# A minibinder against the Bacillus anthracis hydrolase BAMEG_1894

The surface covered by the binder on BAMEG_1894, a putative metal-dependent hydrolase from Bacillus anthracis, took in the target's N-terminal segment, a loop bearing proline, valine and arginine, and a neighbouring patch of charged and aromatic side chains. All structures were generated by modelling, and their effects on binding were predicted, not measured.

Target sequence: MNDLRYPIGQFTYKRPITEEMIDTWIQEIEDLPNELTKAIKDLDQKQLDTPYRVGGWTVRQVVHHVVDSHMNSYIRFKLALTEKNPTIKPYKEEKWAELPDSKLPVDVSLVMLESLHKRWVNLLYSLELEDLEKTFNHPDTGETKLAAAIGLYAWHGRHHTAHITSLRKRLNW

Starting binder, 78 residues: SNPYRNYTAEQIAAAIQYRFAKEDEGKLTAADLAQLTALHDRLREDKALRQRVLALSPEYAERIRQGLVRDGETGDDQ

A model of the two together, with the target as the first chain:
Amino acid sequence: MNDLRYPIGQFTYKRPITEEMIDTWIQEIEDLPNELTKAIKDLDQKQLDTPYRVGGWTVRQVVHHVVDSHMNSYIRFKLALTEKNPTIKPYKEEKWAELPDSKLPVDVSLVMLESLHKRWVNLLYSLELEDLEKTFNHPDTGETKLAAAIGLYAWHGRHHTAHITSLRKRLNW
Amino acid sequence: SNPYRNYTAEQIAAAIQYRFAKEDEGKLTAADLAQLTALHDRLREDKALRQRVLALSPEYAERIRQGLVRDGETGDDQ
């Protein structure tokens, strides 16, 4: 029996975080818009509105969620780089996924994601070792170093892409 | 409205079990998944009905426990 919620497992990594790990994670973030576009290629409207598991988000909601999440993350990076351990505001992703803009064609978010990731990746490649030690404070989960956040969001993009590719495999799409 | 609004708990449990059997055989279709989702949504609308179906279908309860069926959980929040 497989776990449809975590098709590539939860985010884990060995300490210490190395430069090679950071480089790999930035590359994964850079690749994500193309990988997500490939994952949804040629799906019709009924397929896009199919949940990746019973009671889960539809493929359409997953695509829009990746943009919602990565916009928040991008802002959190900029806050951490310009302020000392700022407290960020978490968002209610379940409620955001029910808003009307999550019903838009997926291409709207795919275009947005491409541009967002170009700016984000440019910022990430500019970081010095000192910057990687900077933090933001999540009210629910505590202090997060930017080095670990890079890894978390590299995994996050792959995690949601795998929700889609796993669904395609299970339904022979 | 939900196409299973008039189903009894027994009918819902049977409909769910039928499609789980198809999934176990590798024969689940997109239509089956949409129907499973509608059945699940019906149970989210009616707590008493949901409790009766959970009692009638140990497999439905087990799949919720294993994360194969979502029960209030999300994929991620950052």

In the starting model, binder Leu33, Leu36, Thr37 and His40, all in helix 2, lay against the target loop around Pro51 and Val54. The end of binder helix 4 met target Leu4 and Arg53, and the C-terminal tail continued towards target Glu93, Arg76 and Leu152. Each variant was made from the incumbent, the best design up to that point.

## The tail and the edges of helix 2

With R5A/D77G, the modelled interface probably deteriorated, and the starting design stayed. Binder Arg5, in the N-terminal loop, had made no steady contact, while Asp77 in the tail had rested against the like-charged target Glu93. Glycine would remove that repulsion but also loosen the backbone. The variant could not be placed reliably, so the cause remained uncertain.

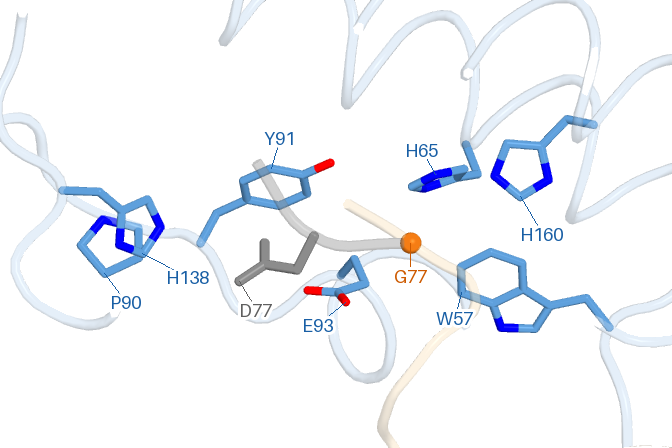
The D77G swap with target Pro90, Tyr91, Glu93 and His138, showing the old side chain in gray, the new residue in orange and target residues in blue. The close-ups each come from a single predicted structure, whose polar contacts are dashed; a bond that most other predictions lack is treated as absent in the text.

L33T/L68E made the modelled interface deteriorate and was dropped. Binder Leu33 had touched target Thr50 and Val54, and Leu68 in helix 4 had touched target Leu4. Making both leucines polar plausibly cost hydrophobic packing, although there was no dependable pose to show it.

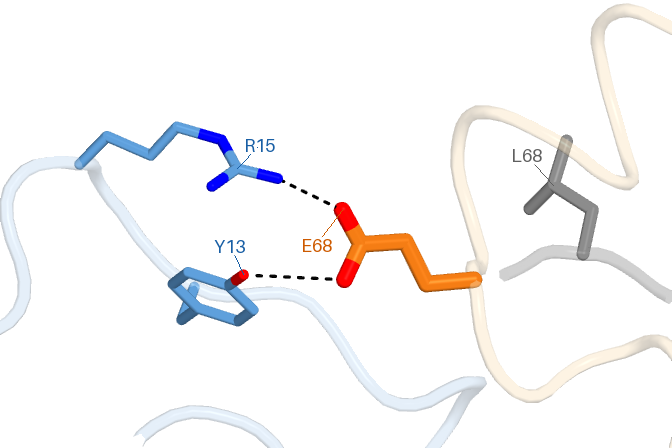
L68E with target Tyr13 and Arg15, the old binder laid onto the new pose.

R70N/D76I left the modelled interface essentially unchanged, and the incumbent was retained. In the binder's tail, Arg70 had hydrogen-bonded to the backbone of target Val54 and Gly55 while sitting near the like-charged Arg53. Binder Asp76 had only grazed the target. Lost contacts and relieved repulsion may have cancelled, but the new pose was uncertain.

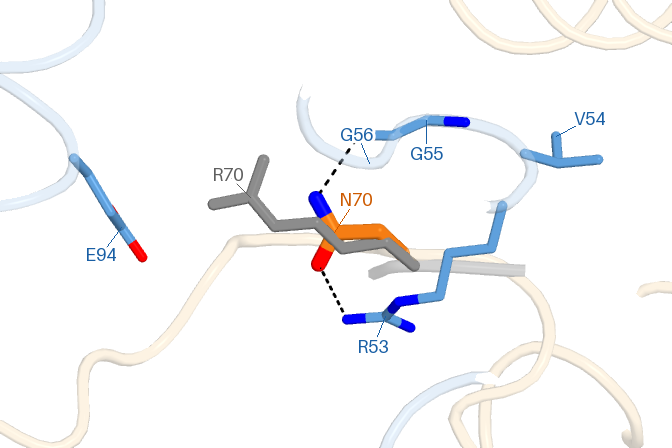
R70N beside target Arg53, Val54, Gly55 and Gly56.

The modelled interface deteriorated under D24E/L28F/T37I, which was not kept. Binder Asp24 in helix 1 had lacked a steady partner, Leu28 in the following loop had brushed target Arg170 and Leu171, and binder Thr37 had leaned on target Pro51. With no trustworthy placement, the loss could not be traced to one swap.

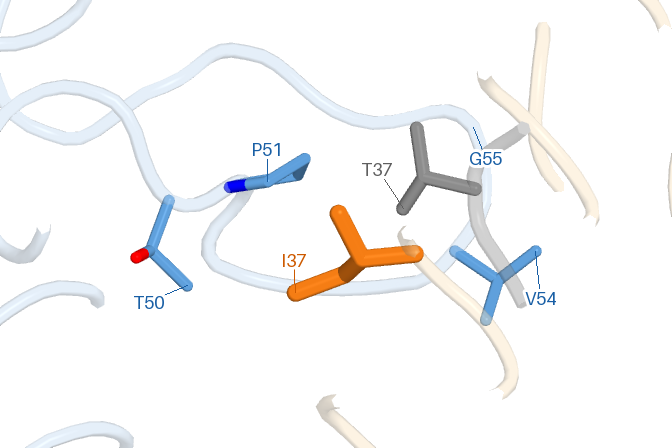
T37I with target Thr50, Pro51, Val54 and Gly55.

T37I/Y60N/D76S improved the modelled interface greatly and became the incumbent. Binder Ile37 reached target Val54 as well as Pro51, a nonpolar pair well matched to a side chain with no hydroxyl. Binder position 60 in helix 4 had no steady contact before or after, and Ser76 only skimmed target Glu93 and Thr141, though shedding a negative charge near that glutamate may have helped.

The pose also shifted. Binder Glu23 gained a salt bridge to target Arg170, Leu28 settled on target Leu171, and Gln66 took over from Gly67 in making a backbone hydrogen bond to target Arg53. Binder Leu33 left target Thr50, and Leu68 left target Leu4. No swap could claim the gain alone, particularly as T37I had also been in the preceding variant.

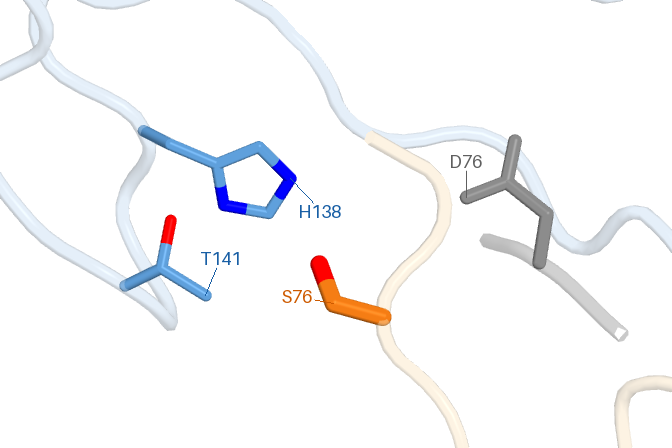
D76S with target His138 and Thr141, the old binder superposed on the new pose.

L28F/A30I brought a slight improvement in the modelled interface and was carried forward. Binder Phe28 kept the contact with target Leu171. At the start of helix 2, where alanine had scarcely reached the target, Ile30 lay against target Lys46 and Trp173. The larger nonpolar side chains probably covered this edge more fully. Backbone hydrogen bonds also appeared from binder Gly26, Asp77 and Gln78 to target Asn172, Glu93 and His156, respectively.

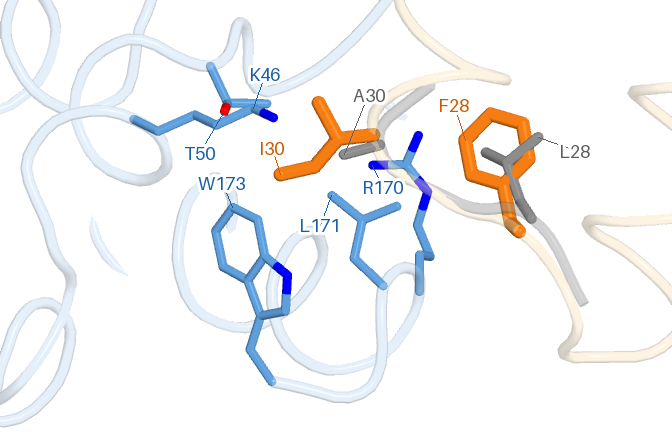
L28F and A30I with target Lys46, Leu171 and Trp173.

## Helix 4 and the tail along the target's loops

After D71L/G72H/D77E, the modelled interface deteriorated sharply, and the incumbent stood. Binder Asp71 had formed a salt bridge with target Arg53 and hydrogen bonds with Tyr52 and the backbone of Gly55 and Trp57. Leucine, which has no polar side-chain atoms, merely touched target Glu94. Binder His72 gained a hydrogen bond to target Glu93, and Glu77 preserved the aspartate's contacts, including a salt bridge to target Arg76. Losing Asp71 therefore seemed the likeliest cause, although binder Gln78 also lost backbone hydrogen bonds.

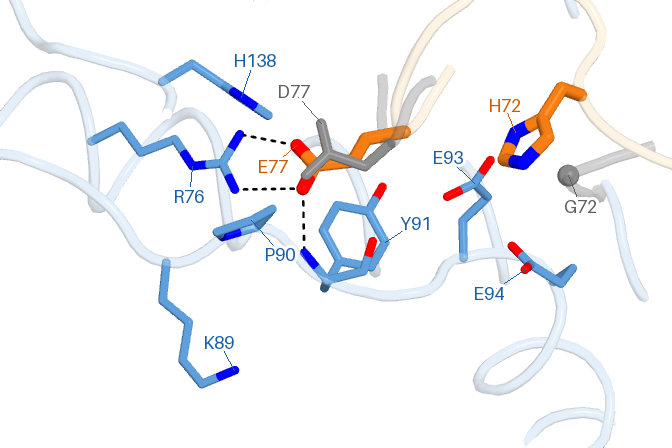
D77E and G72H among target Arg76, Tyr91, Glu93, Glu94 and His138.

A15R/Q66N/V69P also produced a large deterioration of the modelled interface and was discarded. Binder position 15 in helix 1 had no steady contact either way. Asn66 in helix 4 retained the backbone hydrogen bond to target Arg53, but Pro69, just past the helix, lost the one valine had made. The pose moved, parting binder Ile30 from target Trp173 and Ile37 from target Val54, and breaking the hydrogen bond from Asp71 to target Tyr52. Those scattered losses may account for the result.

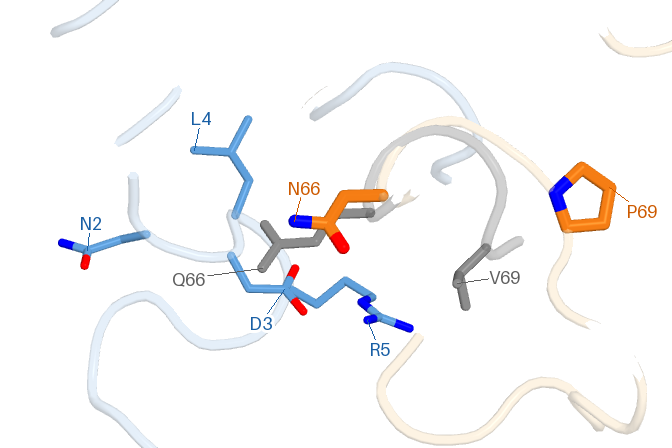
Q66N and V69P with target Asn2, Asp3, Leu4 and Arg5.

With R5A/Q66N/V69P, the modelled interface again deteriorated severely, leaving the incumbent in place. Binder position 5 still had no steady partner. Binder Asn66 added hydrogen bonds to target Asn2 and Arg5, but Pro69 made no lasting contact, Ile30 lost target Trp173, and Asp71 came away from target Tyr52. The gains at the target's N-terminus apparently did not compensate.

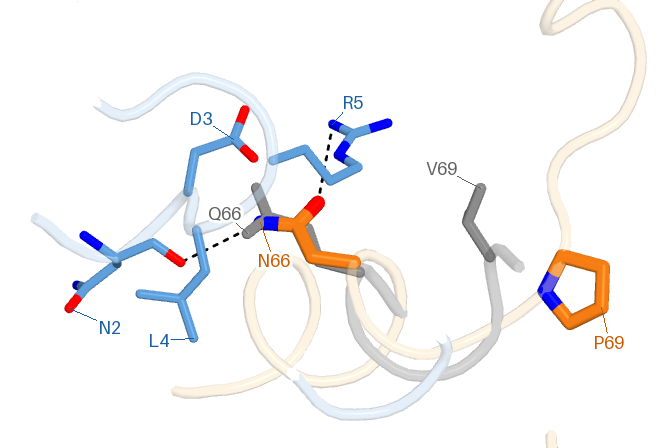
Q66N and V69P alongside the target segment from Asn2 to Arg5.

G67M/D71I/D77R caused the modelled interface to deteriorate greatly and was rejected. Binder Met67 in helix 4 gained packing against target Val54. Ile71 kept the backbone bond to target Gly55 but could not reproduce the carboxylate's interactions. Binder Arg77 bonded to target Thr141 and Thr144, giving up the Arg76 salt bridge and the hydrogen bonds to Tyr91 and His138. Removing both acids from their arginine partners probably outweighed the new contacts.

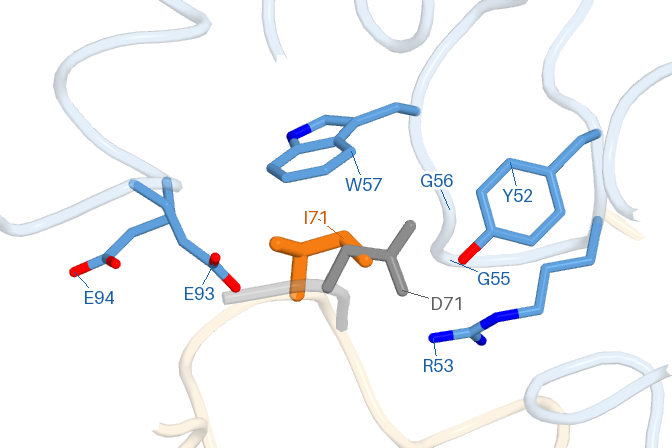
D71I with target Tyr52, Arg53, Gly55, Trp57 and Glu94.

For Q66E/S76D/D77Y, the modelled interface deteriorated, so the incumbent remained. Binder Tyr77 traded the aspartate's network for a hydrogen bond to target Tyr6. Binder Asp76 picked up the salt bridge with target Arg76, perhaps softening the loss, but sat close to target Glu93. Binder Glu66 met a similar like charge in target Asp3.

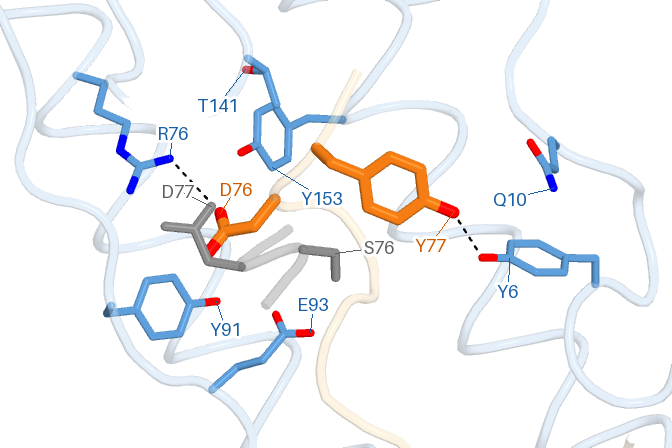
S76D and D77Y with target Tyr6, Arg76, Tyr91 and Glu93, the old binder overlaid on the new pose.

I37M/R70W/D77W led to a steep deterioration of the modelled interface and was set aside. Binder Met37 still covered target Pro51 and Val54, and Trp70 rested on target Gly55. Binder Trp77 lay against target His138, Thr141 and Leu152 without the former salt bridge or hydrogen bonds, suggesting that bulk was a poor substitute for a carboxylate. Binder Leu36 also lost target Val54.

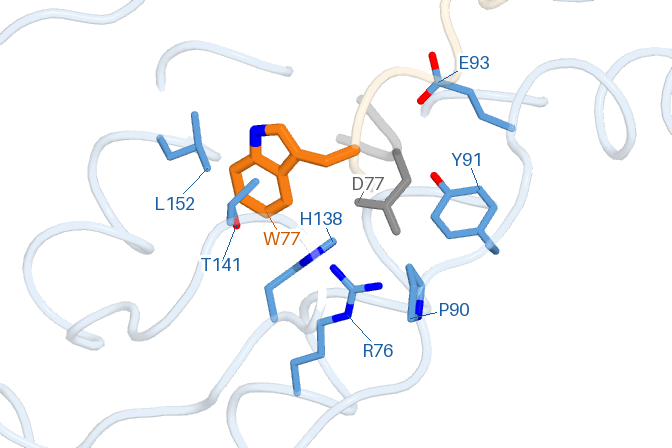
D77W with target Arg76, His138, Thr141 and Leu152.

The modelled interface deteriorated heavily with T8S/A48D/G67E, and none of these swaps was kept. Binder Thr8, in a loop, and Ala48, in helix 3, had made no steady contact, while Gly67 had lightly touched target Arg53, Val54 and Gly55. A charged side chain may have fitted poorly there, but the pose was too uncertain to tell.

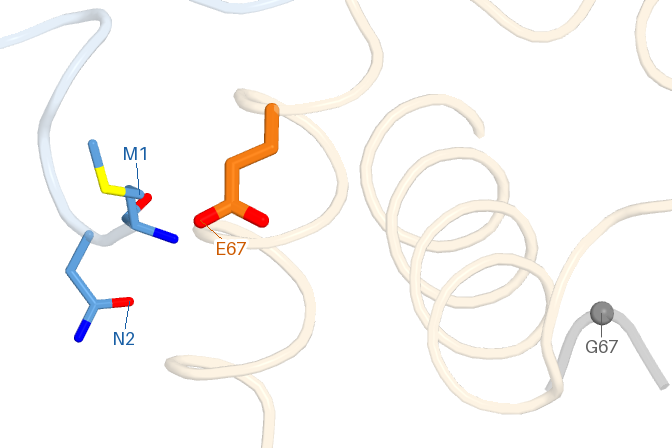
G67E with target Met1 and Asn2, the old binder laid onto the new pose.

R19Y/Q66N/V69P improved the modelled interface slightly and became the incumbent. Binder Asn66 lay against target Asp3, and this time Pro69 held the backbone hydrogen bond to target Arg53. The contacts of binder Ile30 and Asp71 survived, although Asp77 lost its backbone bond to target Glu93. Binder position 19 in helix 1 had no steady contact as either residue, so the contacts did not explain why Q66N/V69P behaved so differently in this company.

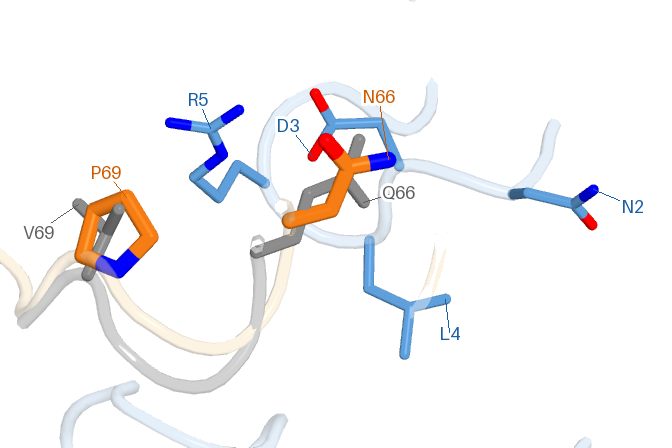
Q66N and V69P shown with target Asp3 and its neighbours Asn2, Leu4 and Arg5.

## The helix 2 face together with the tail

Under F28V/L33V/D77T, the modelled interface deteriorated greatly, and the incumbent was unchanged. Binder Phe28 and Leu33 had covered target Leu171 and Pro51, which shorter valines might not reach. Threonine also lacked the charge with which binder Asp77 had paired with target Arg76. No reliable pose emerged to separate these possibilities.

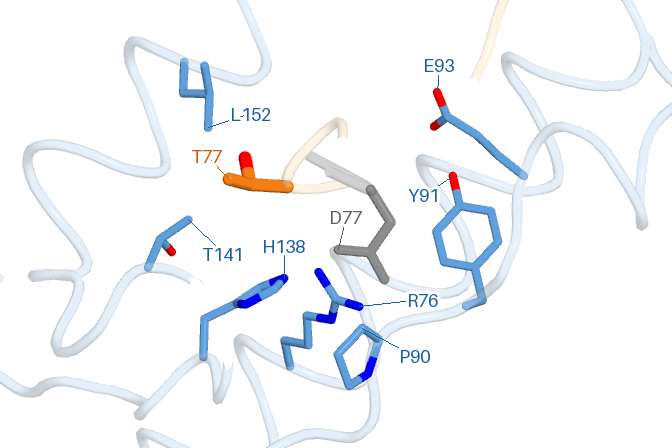
D77T with target Arg76, Pro90, Tyr91 and His138.

H40F/R70L/G72H made the modelled interface deteriorate and was not adopted. Binder Phe40 touched target Val54 as histidine had, Leu70 rested on target Gly55, and His72 hydrogen-bonded to target Glu94. These retained and added contacts did not explain the decline. The tail may have needed glycine's flexibility at position 72, since both variants containing G72H fared poorly, but that swap was never tested alone.

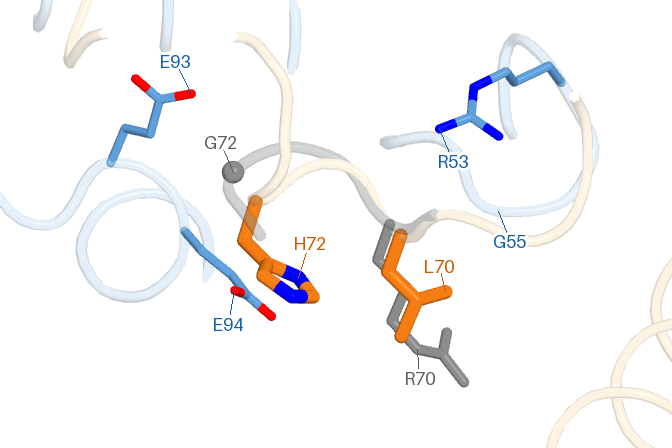
R70L and G72H with target Arg53, Gly55, Glu93 and Glu94.

## The whole interface

The best design carried R19Y/L28F/A30I/T37I/Y60N/Q66N/V69P/D76S. Its modelled interface was greatly improved over the start and was predicted with confidence.

Final binder sequence: SNPYRNYTAEQIAAAIQYYFAKEDEGKFTIADLAQLIALHDRLREDKALRQRVLALSPENAERIRNGLPRDGETGSDQ

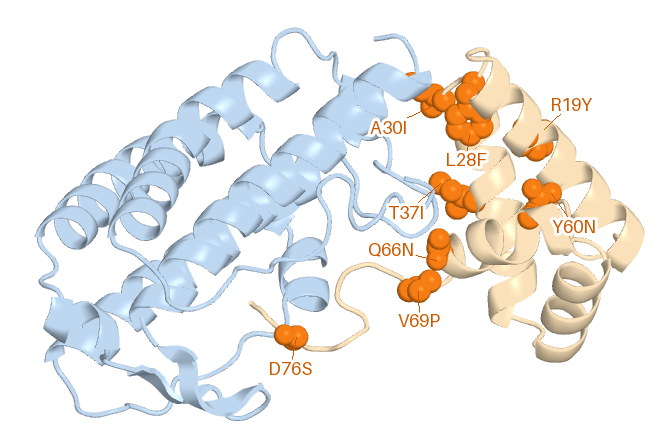
The final complex, with the target in pale blue, the binder in pale orange and side chains that differ from the start as orange spheres.

The predictions favored two acidic anchors in the binder's tail. Asp71 engaged the target loop from Tyr52 to Trp57, pairing with Arg53, while binder Asp77 met target Arg76, Pro90, Tyr91 and His138. Once those networks had formed, every variant replacing either aspartate deteriorated, though always with other swaps present. Of the replacements at 77, only glutamate was seen to preserve the contacts.

They also favored a largely nonpolar helix 2 face, with binder Leu33, Leu36, Ile37 and His40 over target Pro51 and Val54. Sizeable hydrophobic residues at binder positions 28 and 30 extended it to target Leu171, Lys46 and Trp173, and binder Glu23 paired with target Arg170. Backbone hydrogen bonds from binder Gly26, Pro69 and Gln78 to target Asn172, Arg53 and Ser69 added to the interface. A small neutral serine at binder position 76 accompanied the largest gain, whereas Asn66 with Pro69 depended on the rest of the sequence.

The predictions weighed against hydrophobic residues at binder position 71 and against uncharged or positive residues at 77. More tentatively, they disfavored shrinking Phe28 or Leu33 and replacing Gly67 or Gly72. Extra contacts elsewhere did not make up for a lost acidic anchor in any variant modelled.